The binder covers a patch of β-strands and an adjoining loop on a thioesterase domain-containing protein from Alphaproteobacteria. This surface mixes threonines and a serine with valines and a phenylalanine, and also presents arginines. The structures here are computed, and each outcome reflects a prediction about the interface, not a measured affinity.

Target sequence: MDNKKTNTDFLDNGYSIPYPEDPFEMNSGPFYVGEGNNGETIVSLEVTRTQCNSGLVAHGGLLMTLADLAVCHEAIKNLENVRALTVSLTANFLKPADEGTLLKAFPKINHRTKRTAFMEAYILADEEKVFTCTSVIRLISSA

Starting minibinder, 94 residues: SNISDVSDDQLLAVIKKYRKKGKLKDLDPKEEPESVKTFIKTIKAYLSQTEEEYEKNGGKLSEDDEEFLKEVLNFYGGGVSVEEFLEAVKEALQ

Predicted complex (target, then binder):
């Protein structure tokens, strides 16, 4: 039995790649955006060998990238001609996530104003919370 | 030295000053340590990004930069104007 997901597996299950033009996200991921059973945004991937540190757990940089994507996407997904610029992201790395685990990031808008989004997110690795963050995002009109 | 040189401890002192006056109420170091950490990182990143333009314009922020800082201060409990906050940072640097 294949214990890894492919791009086809995520896409066939209603997930999509949110920013295929982003070279860093495509090279370090790809990352897939979908919805949970309650309509909540989920950003997900299955951890591959090249995304791990030398201990074969998900690199801290992978978790940071996943979280940053999640909070930026959630901040702007319903806005037209708006770019997200991360001003700060404060992270806690709680537990390791092994190669092959399914990561799910759950972003949340605490508050959004015209120019700013105040965000939180957490990441589950196979239902275990491994990461939390808070973030402040500038919202930039790109009209 | 420049306003972007403000330390974590100096910003924490500014926070505590305003909290004693009932302002910035959501920045309680004991009850909300992650919020305080995020605020300090946000302010330091912001000051680093804006310092050159701020100095060039005689201590004057663009409208977008001023509104950003105002939104951040208000989110964390408010009661402090942008002007007051920046003056407090400058005083902490002396």
């Amino acid at each position: 039995m294949d214990n890894k997901k492919t791009n086809t597996d995520f896409l066939d299950n209603g997930y999509s790649i949110p920013y295929p033009e982003d070279p860093f996200e495509m090279n370090s991921g790809p990352f897939y955006v979908g919805e949970g059973n309650n309509g909540e945004t989920i950003v997900s991937l299955e951890v591959t060998r090249t995304q791990c540190n030398s201990g074969l757990v998900a690199h801290g940089g992978l978790l940071m990238t996943l979280a940053d994507l999640a909070v930026c996407h959630e901040a702007i997904k319903n806005l037209e001609n708006v770019r997200a610029l991360t001003v700060s992201l404060t992270a806690n790395f709680l537990k390791p996530a092994d190669e092959g685990t399914l990561l799910k990031a759950f972003p949340k808008i605490n508050h959004r104003t015209k120019r700013t989004a105040f965000m939180e997110a957490y990441i589950l690795a196979d239902e275990e919370k491994v990461f939390t963050c808070t973030s402040v995002i500038r919202l930039i009109s790109s009209a | 030295s420049n306003i972007s040189d403000v330390s974590d401890d100096q910003l924490l002192a500014v926070i505590k000053k305003y909290r004693k006056k009932g302002k910035l109420k959501d920045l309680d170091p004991k009850e909300e340590p992650e919020s305080v950490k995020t605020f300090i990182k946000t302010i330091k990143a912001y000051l680093s990004q804006t310092e050159e333009e701020y100095e060039k314009n005689g201590g004057k922020l663009s409208e977008d930069d001023e509104e950003f800082l105002k939104e951040v201060l208000n989110f964390y409990g408010g009661g402090v104007s942008v002007e007051e906050f920046l003056e407090a940072v400058k005083e902490a640097l002396q």

On binder helix 2, K37, T38, K41 and T42 meet the strands around target S88, T90 and T134. On helix 3, F68, V72 and F75 cover the region around target V87, F118 and V136. Binder D64 and D65 form salt bridges with target R115 and R138, respectively, and binder E71 hydrogen-bonds to target T113 and T116. Each mutant is made from, and compared with, the best design so far, called the baseline.

## Mutant 1: F75Y

F75Y improves predicted affinity over the baseline and is carried forward. On helix 3, tyrosine rests against target H111 and F118 just as phenylalanine does, while binder K41 loses its hydrogen bond to the backbone of target L89. The added hydroxyl may suit a partly polar setting, but no new contact explains the gain.

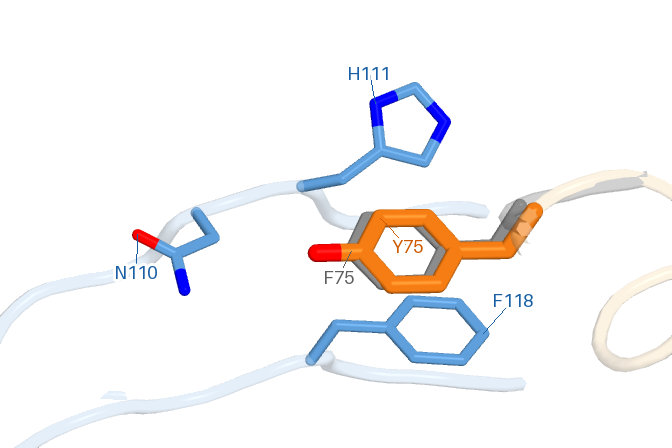
F75Y near target N110, H111 and F118, with the old side chain gray, the new one orange and target residues blue. Here and below, any dashes link polar atoms that lie close in one sampled model; the description keeps to bonds found in a majority of the models.

## Mutant 2: A45F

The thing to know about A45F is that it greatly weakens the predicted interaction. The small helix 2 alanine sits against target V87, and with phenylalanine the binder cannot be placed with confidence. The ring probably needs more room than this spot offers.

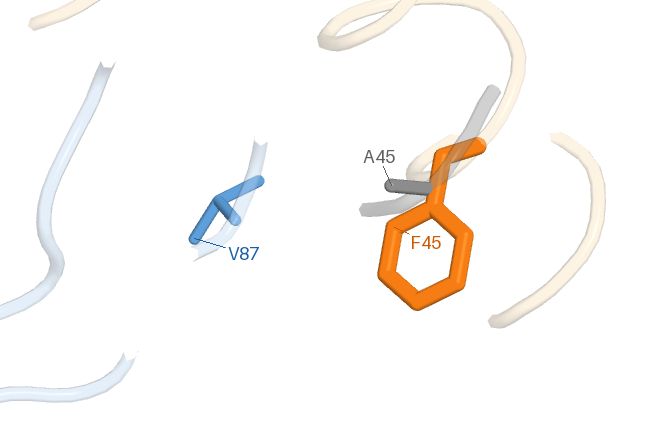
A45F beside target V87.

## Mutant 3: K41S

K41S is predicted to be highly beneficial for binding, and it joins the baseline. The helix 2 lysine only grazes target S88, L89 and T90, and serine likewise brushes S88 and T90. With no contact gained, the benefit may come from removing a long, charged side chain that has no good partner.

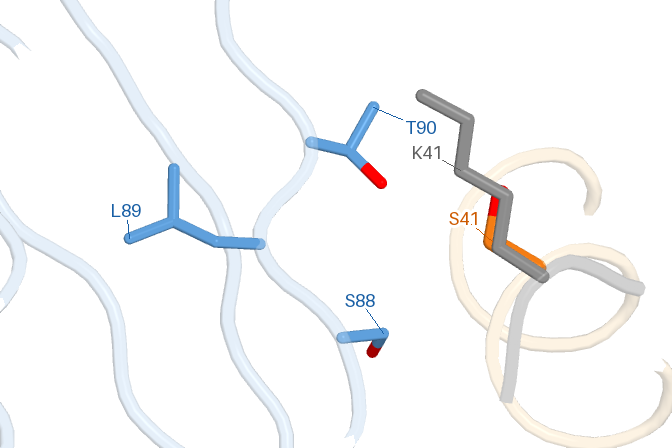
K41S with target S88, L89 and T90.

## Mutant 4: Y75D

With Y75D, predicted affinity falls far below the baseline. Aspartate replaces the ring lying against target H111 and F118, and the model no longer gives a reliable binding arrangement. A short, charged group is presumably poor cover for a patch that accepts both phenylalanine and tyrosine.

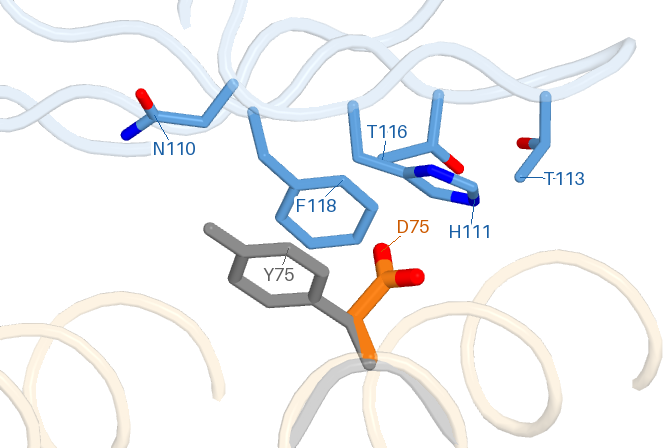
Y75D laid onto the baseline's pose, with target N110, H111, T113, T116 and F118.

## Mutant 5: Y46F

Y46F leaves the predicted interaction essentially alone, so the baseline stands. The helix 2 tyrosine makes only glancing contact with target V87, and phenylalanine lightly touches V87 and R138. The hydroxyl appears dispensable.

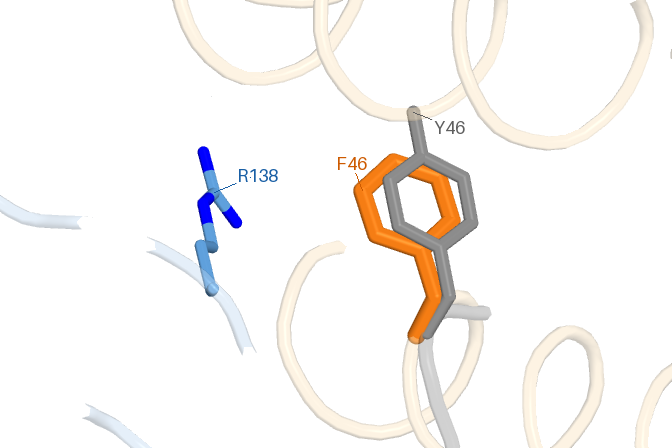
Y46F near target R138.

## Mutant 6: D9E

Relative to the baseline, D9E is expected to be detrimental to binding. Neither acid makes a lasting contact with the target from this helix 1 position, so the contacts do not explain the loss.

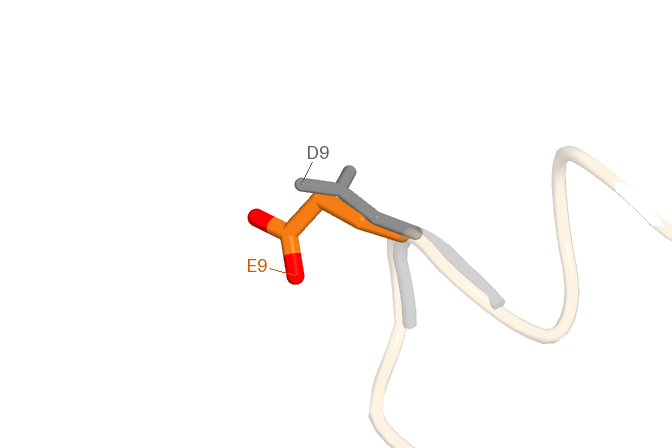
D9E, with no target residue close enough to be drawn.

## Mutant 7: E34K and A45K

Predicted affinity drops sharply with E34K and A45K, both on helix 2. Where E34 skims target T90 and N92, K34 lies against T90, C133 and T134 and hydrogen-bonds to T132. Binder K45 keeps the contact with target V87, which binder T42 now also meets. Crowding at position 45 or extra positive charge near an arginine-bearing surface could outweigh these gains, but neither substitution can be singled out.

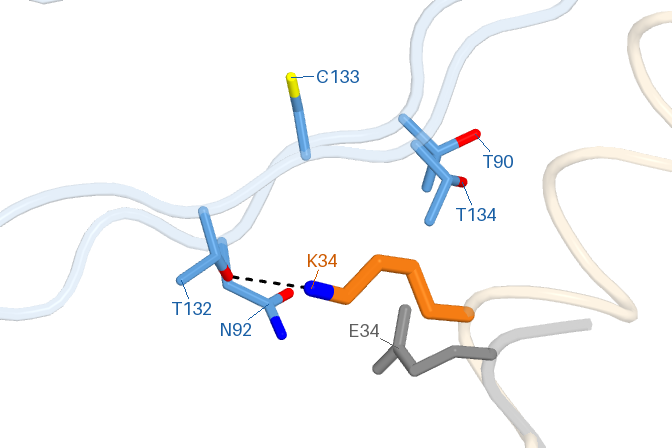
E34K with target T90, N92, T132, C133 and T134.

## Mutant 8: E71Q

The main point about E71Q is that it severely weakens the modelled interaction. Glutamine keeps the hydrogen bonds to target T113 and T116, but loses the bond to the T116 backbone and the close fit against T113, R115 and T116. Binder E67 also parts from target R115. Since the amide is nearly the same size as the acid, negative charge probably matters beside this basic loop.

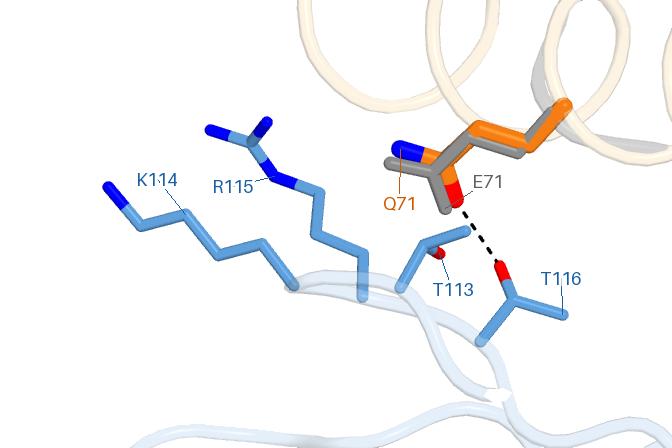
E71Q beside target T113, K114, R115 and T116.

## Mutant 9: Y76H

Y76H is predicted to be very harmful to binding. The helix 3 tyrosine just reaches target F118 and V136, whereas histidine keeps no consistent contact. So light a touch hardly explains so large a loss, although the bigger, more hydrophobic ring may help support the surrounding interface.

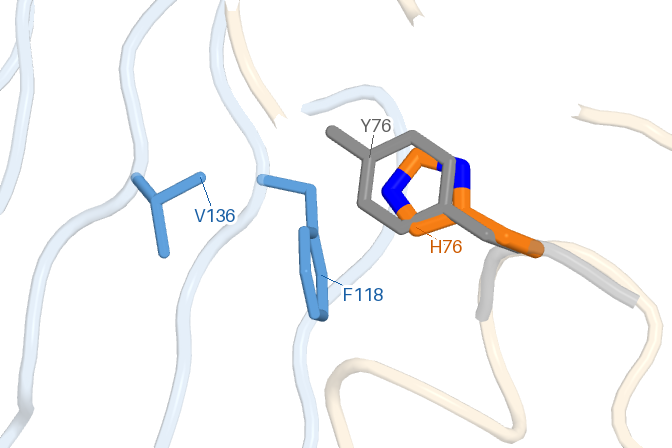
Y76H with target F118 and V136.

## Mutant 10: E34L

With E34L, computed affinity is greatly diminished. Leucine turns a marginal contact into packing against target T90, A91, N92, T132 and C133, with a backbone hydrogen bond to T134. Binder T38 gains target S135 and binder Y76 settles against target F118, but binder A45 leaves target V87. Drawing position 34 onto the strands may seat the helix less favorably, despite the added contacts.

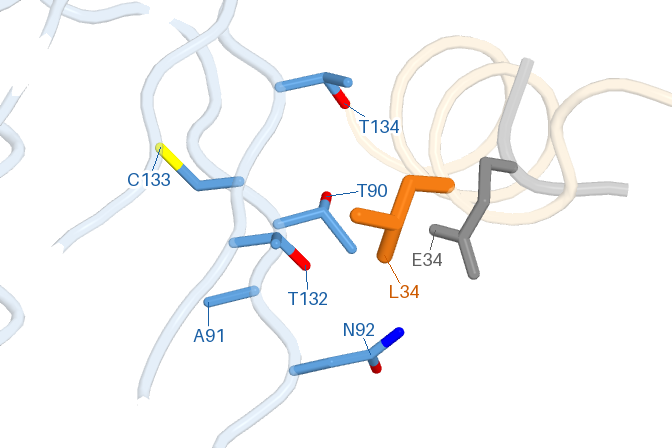
E34L with target T90, A91, N92, T132, C133 and T134.

## Mutant 11: T38E and E71D

Together, T38E and E71D weaken the predicted interaction. In the baseline, binder T38 simply rests on target T134, while E38 hydrogen-bonds to target S88, T90 and T134 and extends to V136. Binder D71 still bonds to target T113 and T116, but gives up R115 and the T116 backbone. Burying a charge at position 38 may cost more than its bonds repay, though this mutant does not separate the substitutions.

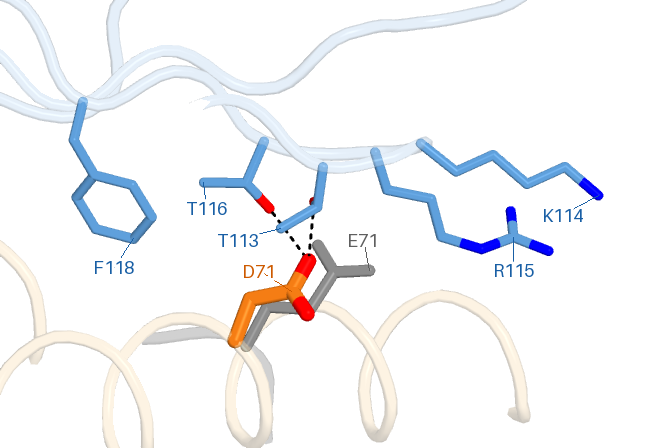
E71D with target T113, K114, R115, T116 and F118.

## Mutant 12: Y46F and E71D

Y46F with E71D is expected to benefit binding, and both enter the baseline. Binder F46 lightly touches target R138 as well as V87. Binder D71 again holds target T113 and T116 without glutamate's contacts to R115 and the T116 backbone. Because Y46F alone is neutral on the same baseline, the gain plausibly comes from the shorter acid, either by itself or in concert with F46.

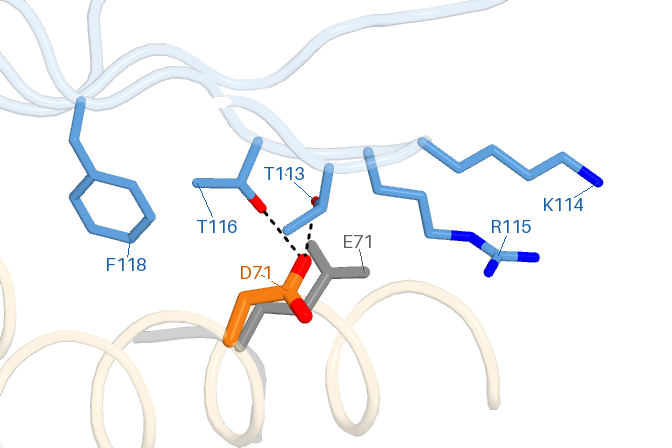
E71D in this mutant, beside target T113, K114, R115, T116 and F118.

## Mutant 13: E34S and D71E

Predicted affinity declines with E34S and D71E. Binder position 34 trades a faint contact with target N92 for one with T134. The restored glutamate at 71 hydrogen-bonds to target T113 and T116 but no longer fits snugly against T116. This agrees with a preference for aspartate, though the serine may share responsibility.

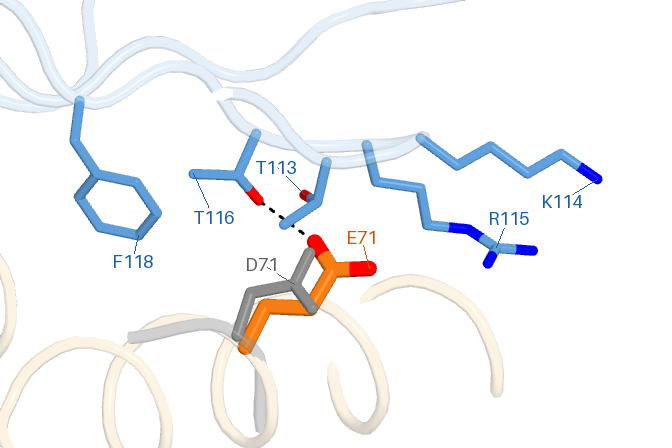
D71E with target T113, K114, R115, T116 and F118.

## Mutant 14: D64A

The thing to know about D64A is that it leaves the modelled interaction much as it is, and it is not kept. Alanine removes a helix 3 salt bridge to target R115 but preserves the backbone hydrogen bond to target R138. The bridge seems to add little, perhaps because water competes for both charges.

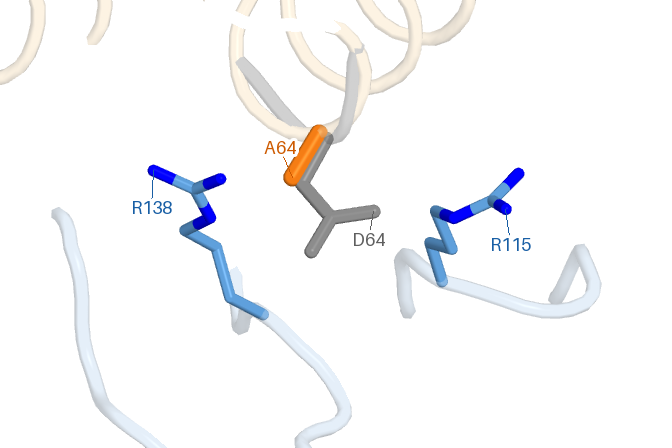
D64A with target R115 and R138.

## Mutant 15: E34A and T38Y

E34A with T38Y is predicted to be detrimental to binding. Alanine drops the faint contact with target N92. Tyrosine covers target T90 as well as T134, while binder K37 loses its place on T90. The bulky ring may displace its neighbor, but its effect cannot be separated from the alanine's.

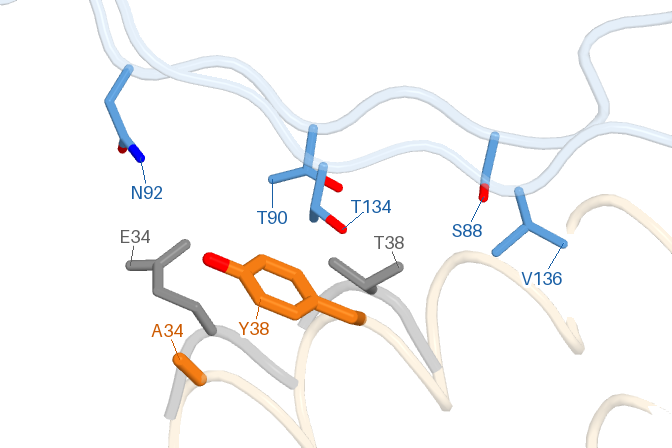
T38Y and E34A with target S88, T90, N92, T134 and V136.

## Mutant 16: E34Q

With E34Q, predicted affinity is retained, and the baseline does not change. Where glutamate only brushes target N92, glutamine hydrogen-bonds to it and to the backbone of target T90. Binder A45 loses contact with target V87, which may offset the new bonds.

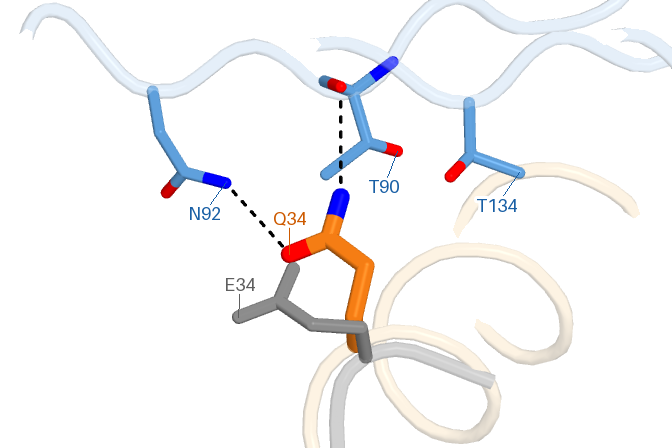
E34Q with target T90, N92 and T134.

## Mutant 17: E67L and K90L

E67L and K90L leave the predicted interaction about the same, and neither is kept. On helix 3, leucine lies along target R115 as glutamate does, although binder D64 loses its salt bridge to that arginine. Binder position 90, on helix 4, makes no sustained target contact with either side chain. The bridge again looks optional.

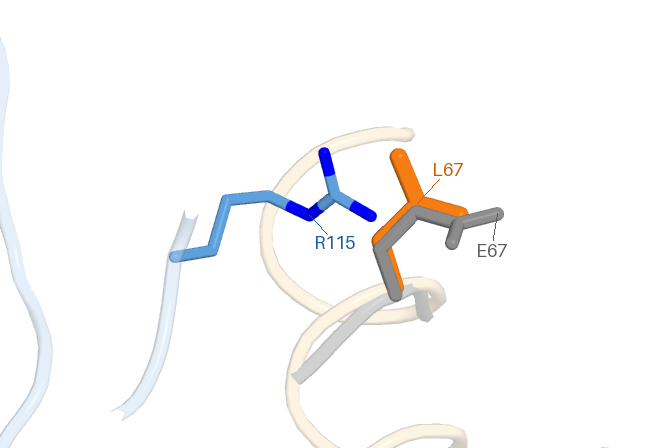
E67L beside target R115.

## Mutant 18: D71G

Relative to the baseline, D71G is expected to be highly detrimental to binding. Glycine loses the hydrogen bonds and packing with target T113 and T116, leaving only a slight touch on F118. Those losses probably account for the drop, and glycine may also loosen helix 3.

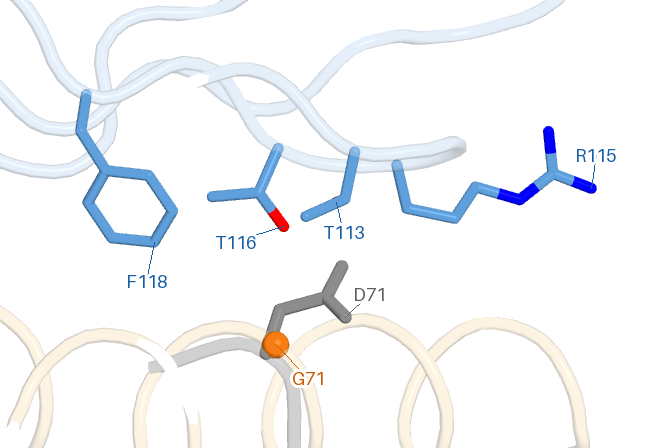
D71G with target T113, R115, T116 and F118.

## The final design

The best design in the series is mutant 12, which carries K41S, Y46F, E71D and F75Y and is predicted to bind far better than the start.

Final sequence: SNISDVSDDQLLAVIKKYRKKGKLKDLDPKEEPESVKTFISTIKAFLSQTEEEYEKNGGKLSEDDEEFLKDVLNYYGGGVSVEEFLEAVKEALQ

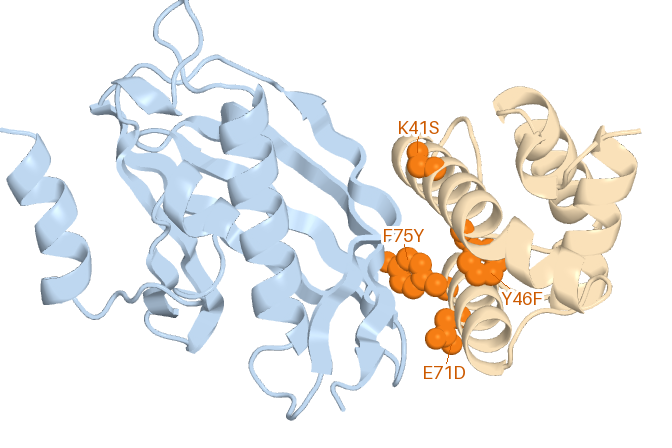
The whole final complex, with the target pale blue, the binder pale orange and the side chains that differ from the start as orange spheres.

## What this target wants

On binder helix 3, the predictions favor a hydrophobic face next to a well-placed acid. An aromatic ring at 75, preferably tyrosine, covers target H111 and F118. An acid at 71 engages target T113 and T116, with aspartate doing best in the company of binder F46. Binder F68 covers target V87, T116, V136 and R138, binder V72 meets target F118, and binder D65 pairs with target R138, though none of these is varied. The charges at binder 64 and 67 appear less important.

On helix 2, the predictions favor small side chains facing the strands: serine at 41, alanine at 45 against target V87, and probably threonine at 38 against target T134. The unvaried binder T42 bonds to target S88, and binder K37 rests on target T90. Glutamate and glutamine serve about equally at 34.

The predictions disfavor glutamine or glycine at binder position 71, aspartate at 75, histidine at 76, a large ring at 45 and, for unclear reasons, glutamate at 9. They also give no reward to the mutants that add contacts at 34 or 38, so a larger set of contacts is by itself a poor guide on this surface.